# Minibinder variants against a Bacillaceae single-strand DNA-binding protein

The target is a single-strand DNA-binding protein from Bacillaceae.

Target sequence: MQSFTAVGRLTKEPNLVYSGDKARCEMVLAVEDRERNRTDFFPAVAWHQQAVNCANYLVKGQEVAIIGKWRSSNYTKNGQPMTRLEVEIESIKFLQAPKAR

Starting binder sequence: SLQMKLVSLVSRWIKASNRYDEVVKSEGEEAIRELKEIVEELKSIKAEVEDLIEEMKDEGASPMLDGMANFFLTTVNSGLREVEEEIRRRQ

Computed backbone of the complex, before any changes:
Amino acid sequence: MQSFTAVGRLTKEPNLVYSGDKARCEMVLAVEDRERNRTDFFPAVAWHQQAVNCANYLVKGQEVAIIGKWRSSNYTKNGQPMTRLEVEIESIKFLQAPKAR
Amino acid sequence: SLQMKLVSLVSRWIKASNRYDEVVKSEGEEAIRELKEIVEELKSIKAEVEDLIEEMKDEGASPMLDGMANFFLTTVNSGLREVEEEIRRRQ
């Protein structure tokens, strides 16, 4: 069934972290919604080698096309179980690079 | 919380999506019956997401949460069209 598909731009530098031996690259994508005339923001994550590649090549303002899936992630904050929504990236294509200043 | 309500609806959608991916591997009347059940679950999810979006307007949800909810609604609507089209293809 349909996954998450969007074209967006990185709002900041990607953040590479490790959970045990698993690489995780965190990013936030800005996606234009022309019908509602606004920008929406989506937390997105890449795993493993794709995470390392994203951290090495993506920069703030990079345009990307992604195919991913909706995921809920569980974590603990101050001893409490917490849940957040994010897009787990399945494939990513680097599009227009940010303009030079 | 508004976020937890959205998380619950997304989890239901993921379950429905996974069920759809398995059901479409089969043919016959049982598969068609299961596809119709998936349509009903997606319609229920859709209605609850629409209600949640209205609740977000009343309570002033963050722009990120509102954006996620609205984008998720488009995901549910597209899924409904896909499953309904699959049923029609099978008669």

All structures here are predicted, and every binding outcome is computed from them rather than measured.

## S78A

Ser78, in the binder's third helix, has no consistent contact with the target. With alanine in its place, predicted binding is essentially unchanged, and the starting design remains the incumbent. Ala78 finds no lasting partner either, which suggests that the hydroxyl matters little to the interface.

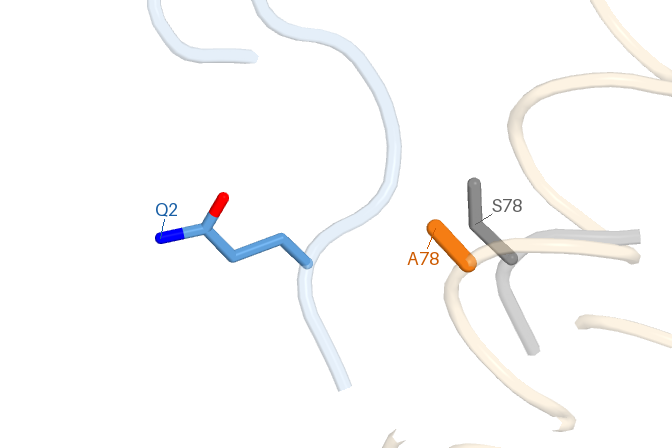
S78A is shown with target Gln2, with the old side chain in gray, the new one in orange and the target in blue. These views use one predicted model apiece and draw its polar contacts as dashes; the discussion ignores those that don't recur across predictions.

## L6F and S17G

Both replacements lie in the binder's first helix, where Leu6 rests against target Leu85 and Ser17 against target Met1. The pair is predicted to be harmful and is dropped. The variant cannot be placed reliably on the target. Phenylalanine may crowd Leu85, or glycine may loosen the helix, but their effects cannot be separated.

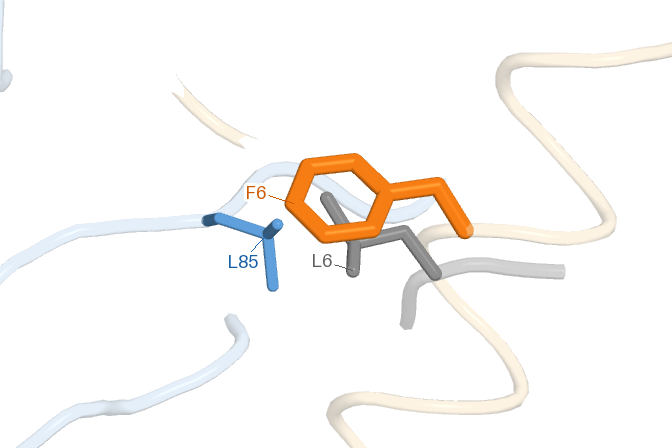
L6F is shown with target Leu85.

## Q3Y and P63E

Binder Gln3, early in the first helix, hydrogen-bonds to the backbone of target Thr83, while Pro63 in the third helix has no regular partner. Predicted binding is improved, and this variant becomes the incumbent. Tyr3 lies against target Arg84 and Leu85 and hydrogen-bonds to the Leu85 backbone, whereas Glu63 makes no persistent contact. A ring covering this strand could explain the gain, though the replacement of proline may also contribute.

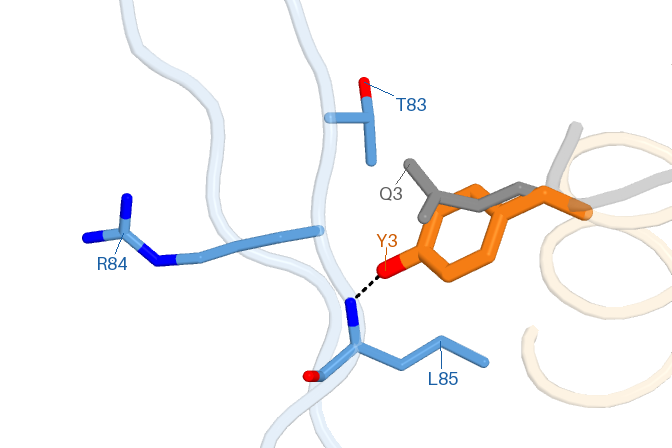
Q3Y is shown with target Thr83, Arg84 and Leu85.

## Y3A and F72Y

This variant removes the binder's Tyr3 ring from target Arg84 and Leu85 and adds a hydroxyl to third-helix Phe72, which touches target Trp70. Predicted affinity is far lower, so neither replacement is kept. No dependable binding geometry emerges. Lost packing at position 3 and a poorly accommodated polar group at position 72 are both plausible causes.

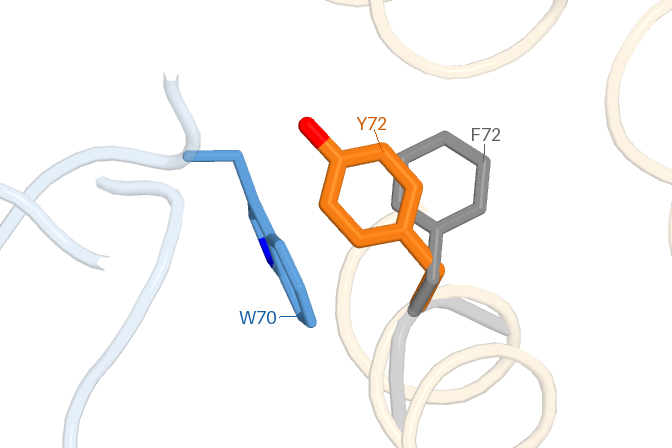
F72Y is shown with target Trp70, with the variant superimposed on the earlier design's pose.

## F71Q

Phe71, in the binder's third helix, meets an aromatic cluster formed by target Phe4, Phe42 and Trp70. Glutamine here is predicted to be neutral, leaving the incumbent in place. Gln71 retains those neighbors, reaches target Val31 and hydrogen-bonds to target Asp40. The ring appears dispensable, perhaps because the polar contact offsets its loss.

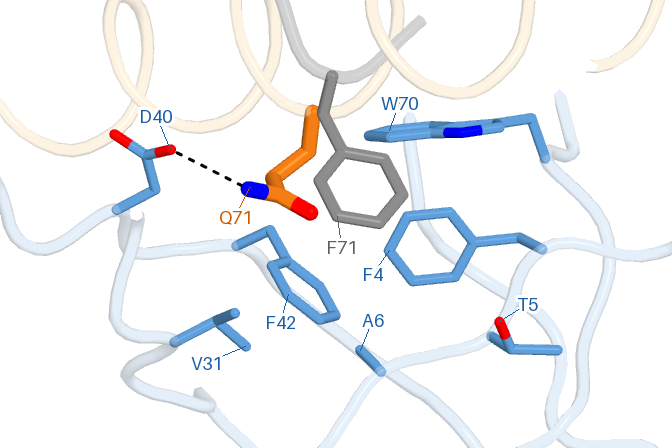
F71Q is shown among target residues including Phe4, Val31, Asp40, Phe42 and Trp70.

## Y3Q and D66E

Binder Tyr3, lying on target Arg84 and Leu85, reverts to glutamine. Third-helix Asp66, which forms salt bridges with target Arg36 and Arg38, grows by one carbon. Together the replacements are predicted to be harmless, but they are not adopted. Gln3 only grazes target Thr83, and Glu66 holds no stable contact. New contacts from binder Ile14 to target Trp70 and Arg71 may compensate. The result cautions against crediting tyrosine alone for the earlier gain.

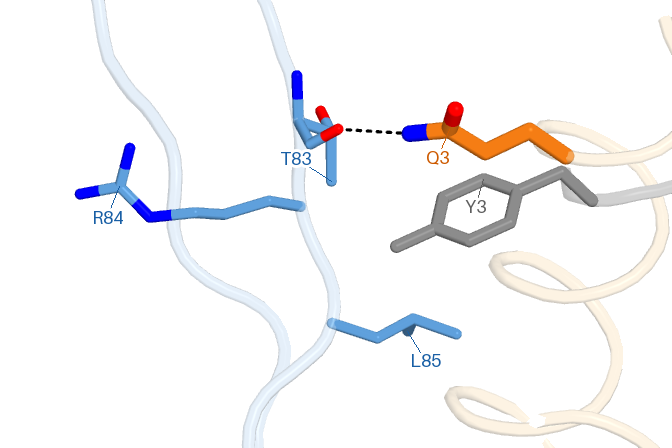
Y3Q is shown with target Thr83, Arg84 and Leu85.

## G67W

Gly67, in the binder's third helix, only brushes target Arg38, Asp40 and Phe42. Tryptophan leaves predicted binding about the same, and the incumbent keeps glycine. Trp67 settles against target Asp40 and Phe41, while binder Asp66 loses its salt bridge to target Arg36. There seems to be room for bulk here, with no net reward for filling it.

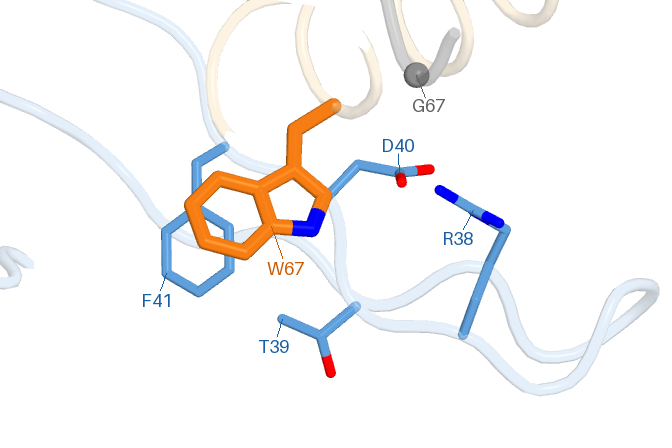
G67W is shown with target Arg38, Thr39, Asp40 and Phe41.

## N70Y and F72H

In the binder's third helix, Asn70 leans on target Arg36 and Phe72 on target Trp70. Replacing both is predicted to be strongly deleterious, and the incumbent stands. The modelled complex is too uncertain to supply new contacts. As in the F72Y variant, a more polar ring replaces phenylalanine, which hints that Trp70 prefers a nonpolar partner there. Each variant, however, carries a second replacement that could be responsible.

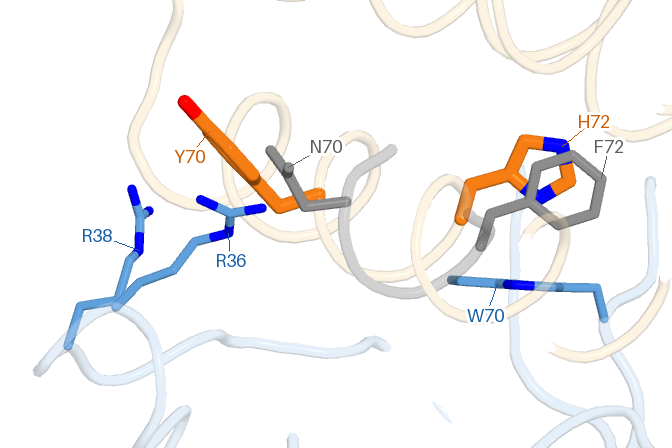
N70Y and F72H are shown with target Arg36, Arg38 and Trp70.

## V7M

Val7, in the binder's first helix, sits against target Thr83 and Leu85. The methionine variant comes out behind in the prediction and is set aside. Met7 touches the same residues, so its contacts do not explain the decline. Compact valine may simply fit this strand better than a long, flexible side chain.

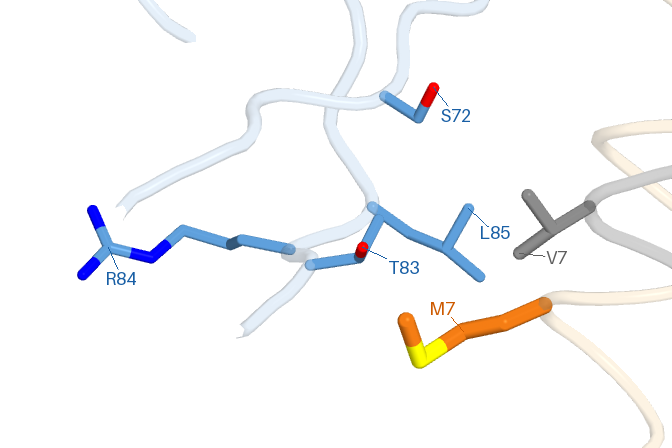
V7M is shown with target Ser72, Thr83, Arg84 and Leu85.

## W13I

Trp13, in the binder's first helix, contacts Met1 and Ser3 at the target's amino terminus. With isoleucine, predicted binding is sharply reduced, so tryptophan stays. The variant has no well-defined position on the target. The broad indole may be needed to cover the terminus or to brace the binder's own helices.

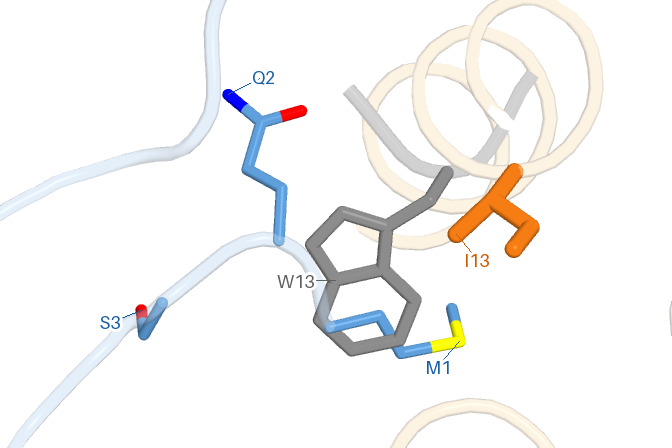
W13I is shown with target Met1, Gln2 and Ser3.

## S17Y

One helical turn further along, binder Ser17 lies against target Met1. Tyrosine is predicted to be very harmful and is not retained. No trustworthy arrangement of the complex is available to explain why, but a large ring could occupy space that Met1 needs.

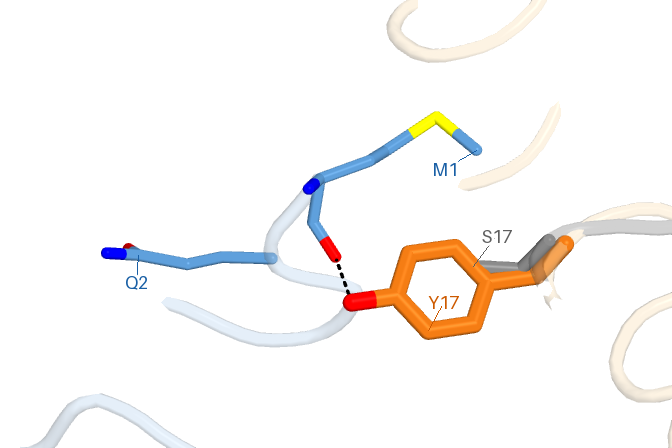
S17Y is shown with target Met1 and Gln2.

## F71T

Small, polar threonine replaces binder Phe71 against target Phe4, Phe42 and Trp70. Predicted affinity is about level with the incumbent's, so the replacement is not carried forward. Thr71 still meets these aromatics and adds a hydrogen bond to the backbone of target Phe41. This again suggests that the cluster does not require a ring from position 71.

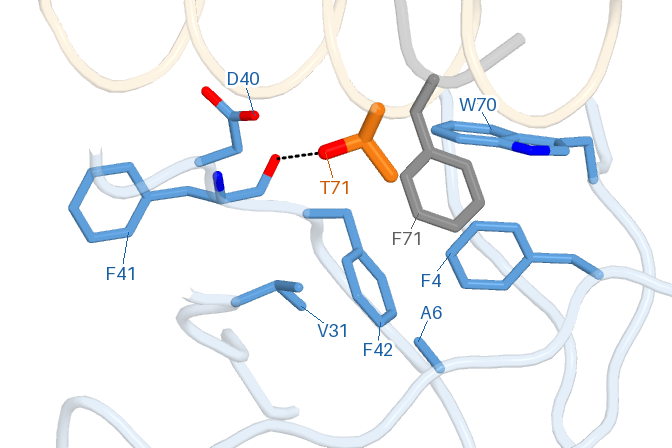
F71T is shown among target residues including Phe4, Phe41, Phe42 and Trp70.

## F71V

Valine, similar to threonine in shape but nonpolar, replaces binder Phe71 at the same aromatic cluster. The variant comes out ahead in the prediction and becomes the incumbent. Val71 keeps contact with target Phe4, Phe42 and Trp70, while binder Glu63 gains target Phe41 and binder Met64 gains target Val28.

Those added contacts also appear with glutamine and threonine, so they cannot alone explain the improvement. A reasonable inference is that valine relieves crowding without burying a polar group among the rings.

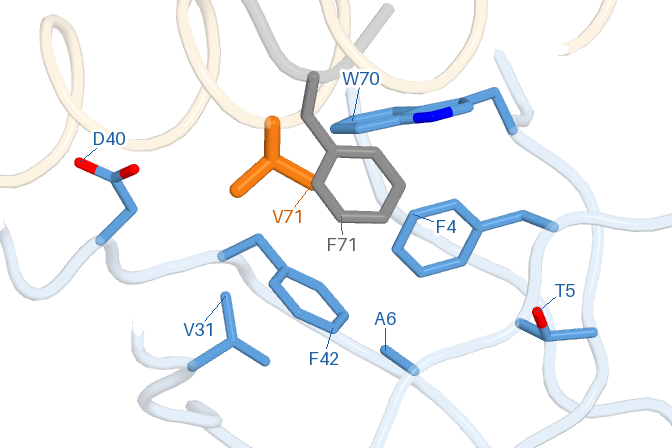
F71V is shown among target residues including Phe4, Val31, Phe42 and Trp70.

## Y3I

In the incumbent, binder Tyr3 rests on target Leu85 and hydrogen-bonds to the backbone at Thr83 and Leu85. Isoleucine gives much lower predicted affinity and is discarded. Ile3 makes no sustained contact with the target. Hydrophobicity alone appears insufficient, as this side chain lacks both tyrosine's reach and its hydroxyl.

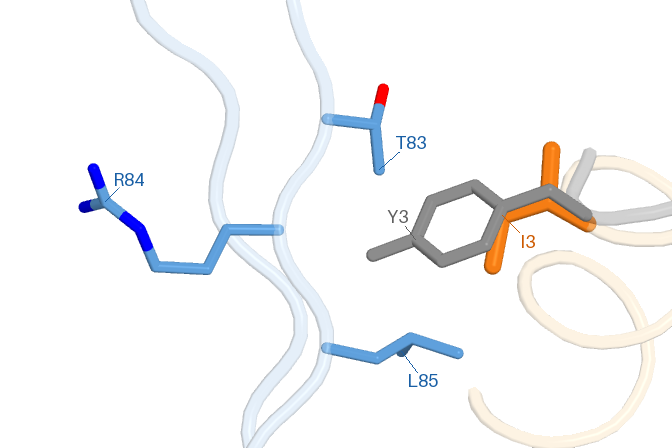
Y3I is shown with target Thr83, Arg84 and Leu85.

## Y3T

Threonine puts a shorter hydroxyl-bearing side chain in place of binder Tyr3, beside target Thr83 and Leu85. Predicted binding is greatly reduced, and tyrosine remains. Thr3 just skims Thr83, and binder Ser17 loses its hydrogen bond to the backbone of target Met1. Given the earlier tolerance of glutamine, position 3 probably needs a polar group on a long side chain. Branching near the backbone, shared by threonine and isoleucine, may also disfavor the helix.

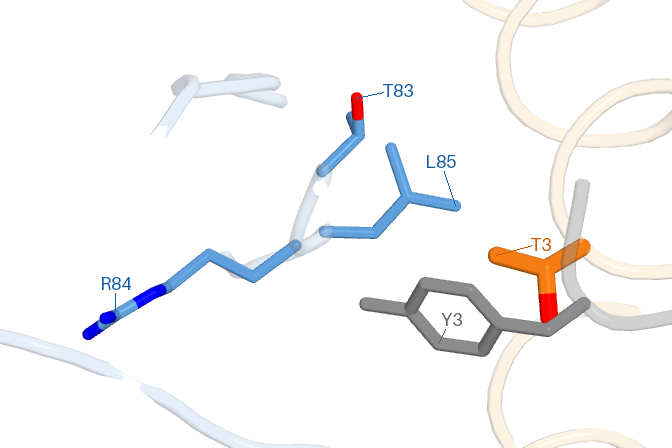
Y3T is shown with target Thr83, Arg84 and Leu85.

## S11E

Ser11, in the binder's first helix, makes only marginal contact with target Ser72. Glutamate is predicted to be beneficial, and the variant becomes the incumbent. Glu11 both presses against Ser72 and hydrogen-bonds to it. Its extra length likely carries an acceptor across a gap that serine can hardly span.

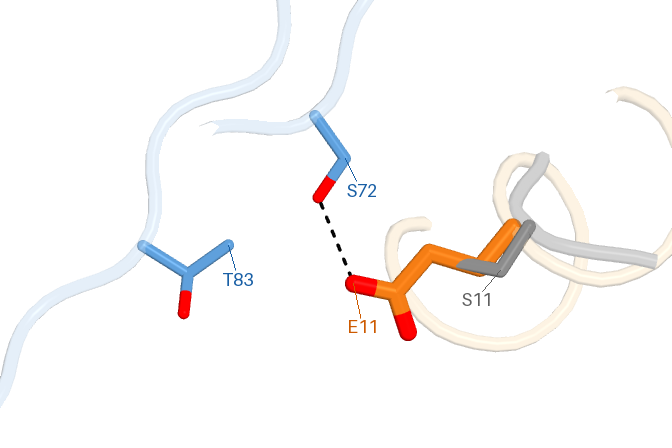
S11E is shown with target Ser72 and Thr83.

## Q3Y, S11E, P63E and F71V together

The best design of the series carries these four replacements and comes out far ahead of the start in the prediction, with a confidently modelled interface.

Final binder sequence: SLYMKLVSLVERWIKASNRYDEVVKSEGEEAIRELKEIVEELKSIKAEVEDLIEEMKDEGASEMLDGMANVFLTTVNSGLREVEEEIRRRQ

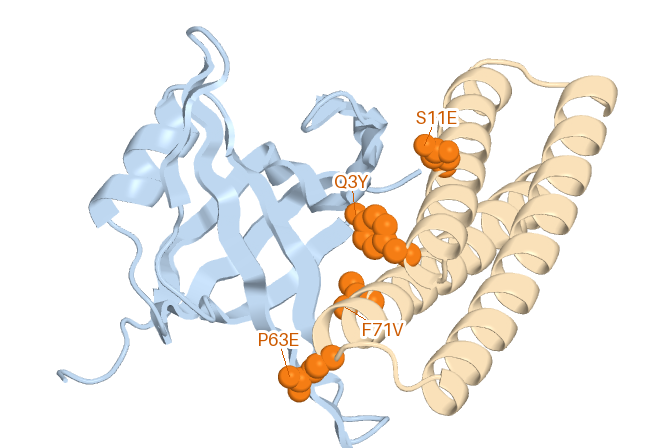
The whole final complex is shown with the target in pale blue, the binder in pale orange and the side chains of Q3Y, S11E, P63E and F71V as orange spheres.

## What the predictions favor

Along target Thr83 to Leu85, the predictions favor a long, hydrogen-bonding side chain such as tyrosine at binder position 3. Nonpolar Leu6, Val7 and Val10 complete the binder's cover of Leu85, and Glu11 reaches target Ser72. Isoleucine or threonine at position 3 and methionine at position 7 are best avoided.

At the target's Phe4, Phe42 and Trp70 cluster, small, nonpolar valine is the best predicted choice tried at binder position 71. Binder Met68, Phe72 and Thr75 surround it, with Thr75 hydrogen-bonding to Trp70. Keeping Phe72 is prudent, although the evidence comes only from paired replacements. Nearby, binder Asp66 and Asn70 engage target Arg38 and Arg36, but the salt bridge does not appear essential. Neither G67W nor S78A offers a predicted advantage.

Target Met1 is held by binder Ser17, Tyr20, Asp21, Leu42, Glu82 and Val83, through side-chain packing and hydrogen bonds to its backbone. Here the predictions favor keeping serine at position 17, where bulky tyrosine fares poorly. They also favor tryptophan over isoleucine at binder position 13, even though Trp13 is not among the final design's regular contacts with the target.